The target is aminoacyl-tRNA hydrolase from the Terrabacteria group.

Target sequence: MYAYVLVRTDISLAQQIVQVGHACLEAGRWFVWPDTPCNLVVLSVANVSDLQAAIERIQLAEVRIALFYEPDHQLGLTAACTEPISGAFRRLFRRFPLWNTDGASSARGPPHPVFS

Starting nanobody, numbered sequentially along the chain: EVQLLESGGGLVQPGGSLRLSCAASGRASSSLLMGWFRQAPGKGREFVATIVSSRSTTYYGDSVKGRFTISRDNSKNTAYLQMNSLRAEDTAVYYCAAALAITQVVSDSIFYTYWGQGTQVTVSS

In silico complex, binder last:
Amino acid sequence: MYAYVLVRTDISLAQQIVQVGHACLEAGRWFVWPDTPCNLVVLSVANVSDLQAAIERIQLAEVRIALFYEPDHQLGLTAACTEPISGAFRRLFRRFPLWNTDGASSARGPPHPVFS
Amino acid sequence: EVQLLESGGGLVQPGGSLRLSCAASGRASSSLLMGWFRQAPGKGREFVATIVSSRSTTYYGDSVKGRFTISRDNSKNTAYLQMNSLRAEDTAVYYCAAALAITQVVSDSIFYTYWGQGTQVTVSS
């Protein structure tokens, strides 16, 4: 089982971490969670418009999703976390980049030119 | 294609009661949120009530709290709004709304994906 988090990256890194946490807490409140650990995947979206479009697409695929609306600092809709899903439903999420701190440059493979 | 079908509107005297129904079909039948908004002539859309199917948690607009009760029959994918102690200011078109998404801001209409065509409620002497 996999739960997918989408978080806006047009907010500070500290806010991104907090907003992911909020979305997960909302998902934990509303969805039935498996007894075994559920895999959590954190994905990036560029801004609120892209997040809204993703949420609409996810709902059209009949996947339920918990949203977090941040009232502080007028941030608005910042993150969302799906119900636990498996199988073919997971393909919907391949279009989103994994969240990371290194910015837009594509990750190189594990290059170790000195000792590899 | 109709995803939400409202019924039960009509004319009622002040202090009277009315029950609205909203049946979900197709993609809307999987909705986590089902509820109502209303719009009086020349006014904006006002949140009335919503229910969360997974927990039977209910939310009400301040103007209807204590007078209206929302419920849901999950076997029929149908929500009900029991409206008691009706007042002239309750006169509006009532729109059923639904979503597979849930927020802590359930009163904002932007978060609802499916909408009914509306049913008229008129409270008049």

All structures and binding outcomes here come from computed predictions, and none is measured.

The first design carries Ser30Lys in CDR1, where the serine's backbone hydrogen-bonds to target Arg64. The mutation is predicted to improve binding and sets the baseline. Lysine hydrogen-bonds to the backbone of target Glu62 instead, probably helped by its longer reach. Binder Leu32 and Phe111 also gain contacts while binder Gln104 loses some, so the benefit may not be purely local.

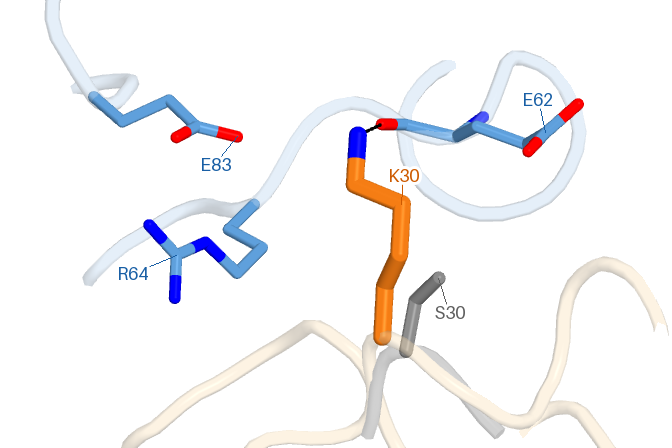
Ser30Lys beside target Glu62, Arg64 and Glu83, with the old side chain gray, the new one orange and target residues blue. Only one of the repeated predictions is pictured each time, with dashes for its possible hydrogen bonds; some don't hold up in repeat predictions, and the text doesn't count them.

Val52Trp+Ala101Ile changes a CDR2 valine resting on target Trp30 and a CDR3 alanine that lies against target Gln59 and Leu67, its backbone bonded to Gln59. Compared to the baseline, the resulting binder is expected to grip far less firmly and is dropped. Trp52 still meets Trp30, while Ile101 adds contact with target Ile65 but loses the backbone bond. Extra bulk may displace the loops, though either mutation could be responsible.

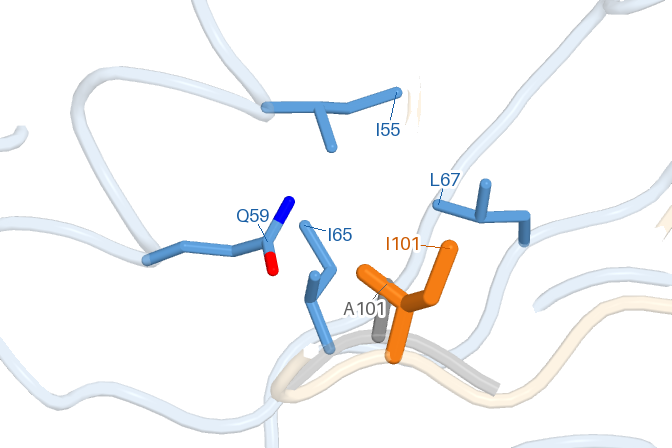
Ala101Ile among target Ile55, Gln59, Ile65 and Leu67.

Ala101Ser+Phe111Leu alters the same alanine and a CDR3 phenylalanine that covers target Leu67 and Leu77 and bonds to Gln59 through its backbone. Predicted affinity stands far below the baseline's. Ser101 hydrogen-bonds to Gln59, but both backbone bonds disappear and Leu111 makes no lasting contact. Losing the aromatic cover and putting a hydroxyl among hydrophobic residues are both plausible costs.

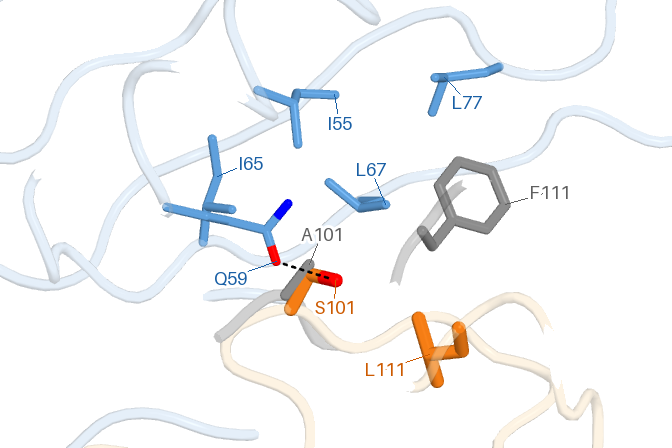
Ala101Ser+Phe111Leu with target Ile55, Gln59, Ile65, Leu67 and Leu77.

Leu100Gly removes a CDR3 side chain that sits against target Gln59, Glu62 and Arg64, at a position whose backbone bonds to Gln59 and Ile65. The mutation is predicted to weaken binding greatly. No reliable bound structure emerges. Glycine gives up the packing and adds flexibility, which probably unsettles the pairing with the target's strand.

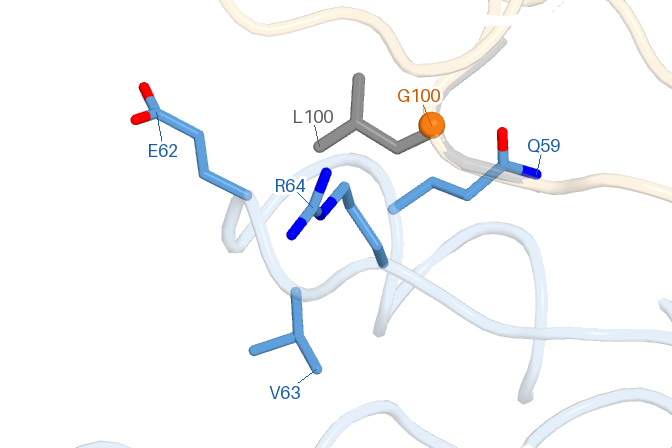
Leu100Gly near target Gln59, Glu62, Val63 and Arg64.

Ala101Arg again replaces the alanine lying against target Gln59 and Leu67. The computed verdict is sharply reduced binding. The complex cannot be modelled with confidence, likely because a long, charged side chain does not fit this mostly hydrophobic space. Together with the isoleucine and serine variants, this suggests that the site prefers something both small and nonpolar.

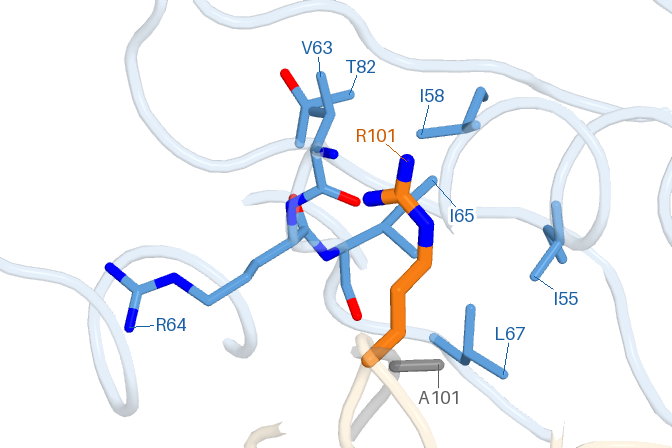
Ala101Arg laid onto the baseline's pose, with target residues including Ile55, Ile58, Ile65 and Leu67.

Leu100Thr+Gln104Trp changes the leucine beside target Gln59, Glu62 and Arg64, plus a CDR3 glutamine with no stable contact in the baseline. The pair greatly weakens predicted binding. Again the binder's placement is uncertain. Threonine may be too short to replace leucine, consistent with the glycine result, but the tryptophan could also contribute.

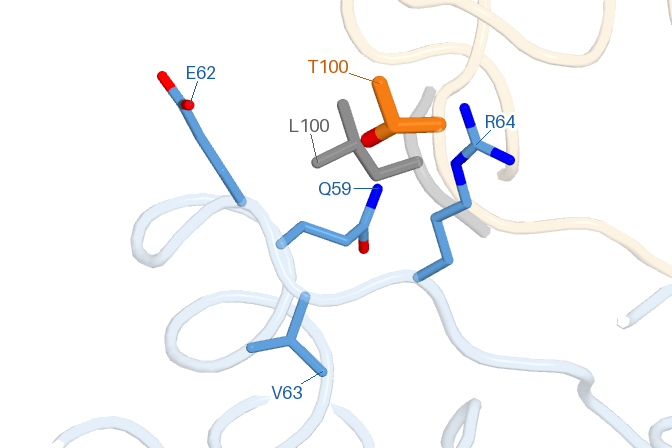
Leu100Thr with target Gln59, Glu62, Val63 and Arg64.

Ala99Asn enlarges a CDR3 residue that only grazes target Gln59. It yields a binder expected to hold the target far less firmly than the baseline does. There is no trustworthy model of the complex, and the alanine's slight contact does not explain the loss. A larger, polar side chain may disturb the shape of the loop.

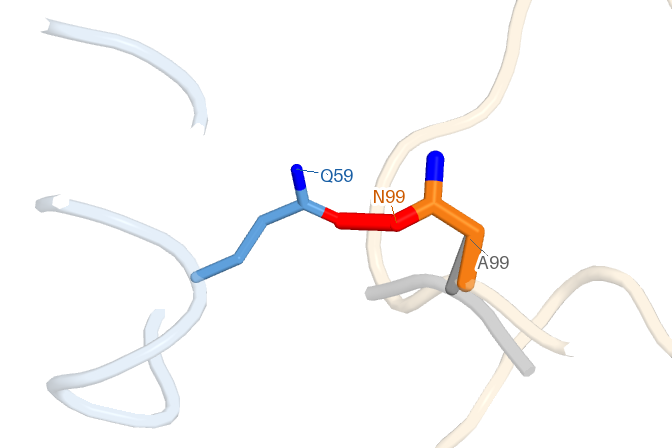
Ala99Asn next to target Gln59.

Asp108Gln+Tyr114Ser changes a CDR3 aspartate with no persistent contact and a tyrosine that rests on target Leu60 and bonds to the Gln59 backbone. Predicted affinity rises above the baseline's, and both mutations carry forward. Gln108 just brushes target Tyr69, Ser114 loses the tyrosine's contacts, and binder Arg27 moves onto Leu60. These contacts do not readily explain the gain. Removing a negative charge may help against a surface with several glutamates, but neither mutation is tested alone.

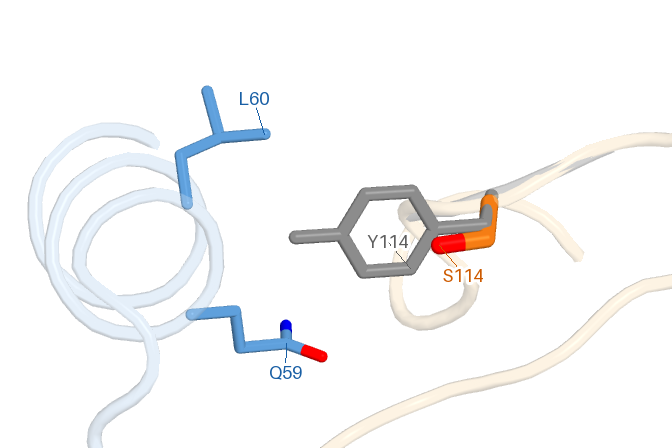
Tyr114Ser beside target Gln59 and Leu60.

Thr113Val+Ser114Tyr replaces a CDR3 threonine that touches target Glu56 and hydrogen-bonds to Gln59, and returns tyrosine in place of the contact-free serine. The pair is predicted to strengthen binding and becomes the baseline. Val113 gives up the hydrogen bond but packs against Glu56, Gln59 and Leu60. Tyr114 also covers Leu60, and binder Arg27 leaves it and forms a salt bridge with target Glu62. Better nonpolar coverage of the target helix is a likely reason, though the credit cannot be divided.

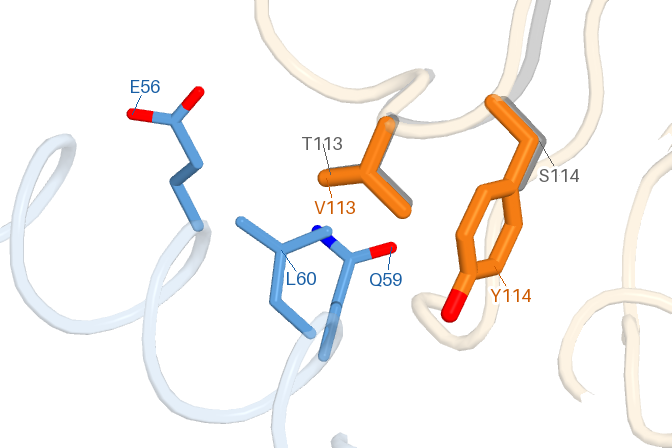
Thr113Val+Ser114Tyr against target Glu56, Gln59 and Leu60.

Lys30Arg+Ser53Trp changes the lysine bonded to the target Glu62 backbone and a CDR2 serine that makes no regular contact. The computed verdict is essentially unchanged binding, so the baseline stays. Arg30 keeps the bond and adds a salt bridge to target Glu83, but also approaches the positive charge of target Arg64, and these effects may cancel. Trp53 finds no partner, and binder Tyr114 loses contact with Leu60.

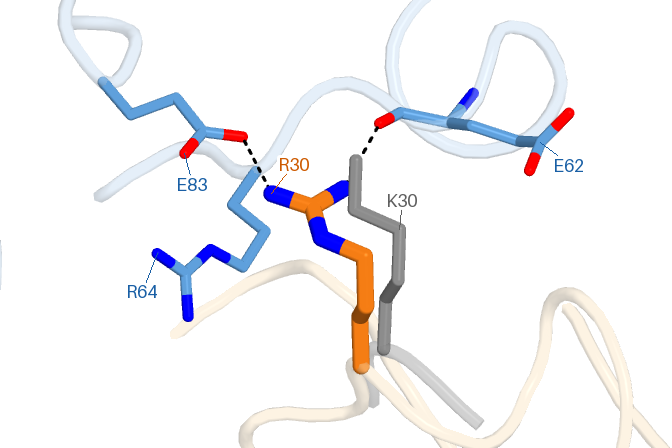
Lys30Arg with target Glu62, Arg64 and Glu83.

Leu32Thr+Tyr114Arg replaces a CDR1 leucine touching target Phe31 and Arg64, and the tyrosine on target Leu60. The pair weakens predicted binding. Thr32 retains only Arg64, while Arg114 trades Leu60 for a salt bridge with Glu62. The new charge pair apparently fails to repay the lost hydrophobic contacts. Since an earlier design tolerates serine at 114, the shorter residue at 32 may matter, but it is not isolated.

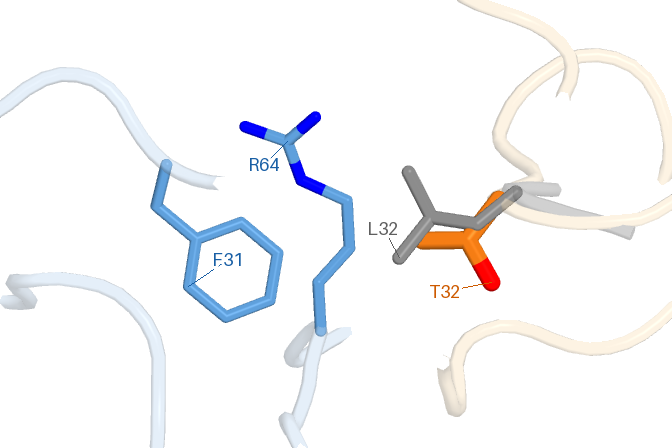
Leu32Thr beside target Phe31 and Arg64.

Arg27Asn+Leu100Phe changes the CDR1 arginine salt-bridged to target Glu62 and the leucine against Gln59, Glu62 and Arg64. The resulting binder is expected to grip less firmly than the baseline. Phe100 keeps the leucine's contacts and backbone bonds. Asn27 offers Glu62 a hydrogen bond in place of the salt bridge, and binder Lys30 loses its bond to that residue. Weaker attachment around Glu62 is a plausible cause, although a cost from the phenylalanine cannot be excluded.

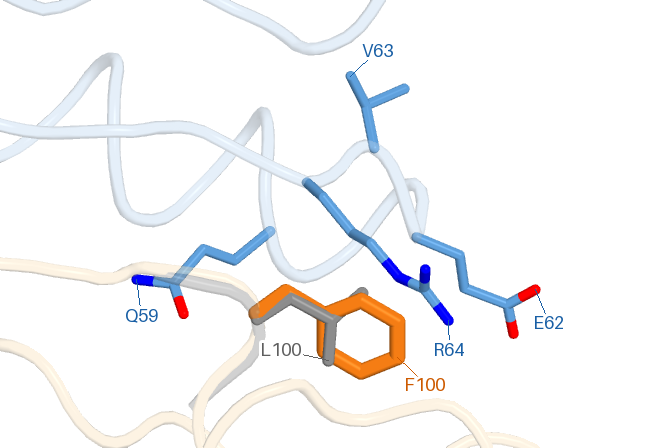
Leu100Phe with target Gln59, Glu62, Val63 and Arg64.

Val52Thr+Thr103Ser alters the valine on target Trp30 and a CDR3 threonine on target Leu67. Predicted affinity is about level with the baseline's, and the mutations are not kept. Both new residues retain their partners, suggesting that these positions tolerate small, polar side chains.

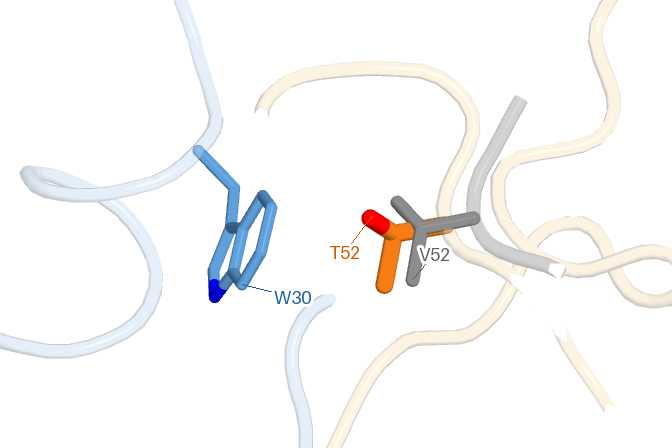
Val52Thr against target Trp30.

Gln104Lys replaces a glutamine that now lightly touches target Glu26. The mutation is predicted to leave binding about the same and is set aside. Lysine ends up near the like charge of target Arg29 and forms no salt bridge with Glu26, which may be why it brings no gain.

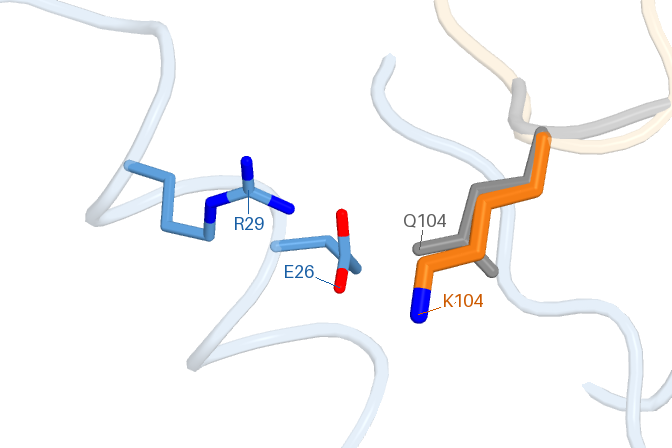
Gln104Lys near target Glu26 and Arg29.

Gln108Phe changes the glutamine that skims target Tyr69. The computed verdict is no appreciable change in binding, and the baseline stands. Phenylalanine does pack against Tyr69, but this contact is probably too peripheral to add much.

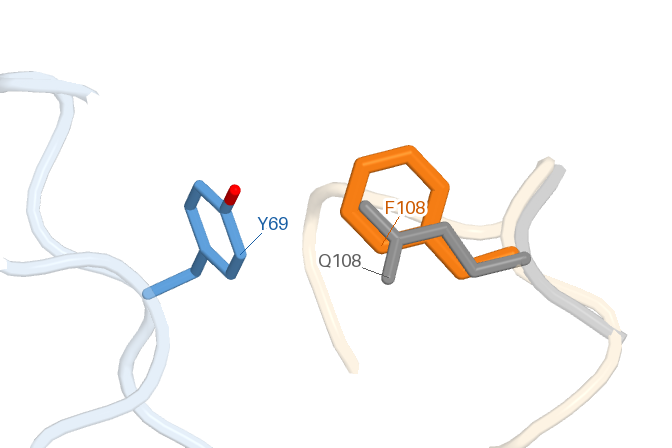
Gln108Phe beside target Tyr69.

The best design overall is the one reached with Thr113Val+Ser114Tyr. It differs from the start by Ser30Lys+Asp108Gln+Thr113Val, has a confidently modelled interface and is predicted to bind far better.

Final sequence: EVQLLESGGGLVQPGGSLRLSCAASGRASKSLLMGWFRQAPGKGREFVATIVSSRSTTYYGDSVKGRFTISRDNSKNTAYLQMNSLRAEDTAVYYCAAALAITQVVSQSIFYVYWGQGTQVTVSS

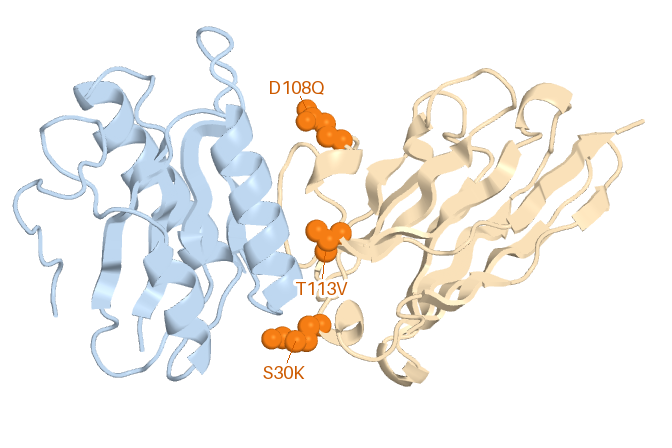
The final complex, with the target pale blue, the binder pale orange and side chains that differ from the start as orange spheres.

The predictions favor a binder whose CDR3 pairs with the target strand, through backbone bonds from Leu100 and Ile102 to target Ile65 and Leu67, while also engaging target Gln59. This core appears to need a sizeable hydrophobic residue at binder position 100 and alanines at 99 and 101. Further along, the favored residues are phenylalanine at 111 over target Leu67 and Leu77, and valine at 113 with tyrosine at 114 over target Leu60, though these are supported only in combination with other changes.

In CDR1, the predictions favor long, positive side chains at 27 and 30 facing target Glu62, and leucine at 32 against target Phe31. Binder positions 52 and 103 accept small polar residues, 104 takes glutamine or lysine, and 108 takes either uncharged replacement tried. The changes to avoid are shortening Leu100, adding bulk or polarity at 99 or 101, and giving up hydrophobic contacts in exchange for a surface salt bridge.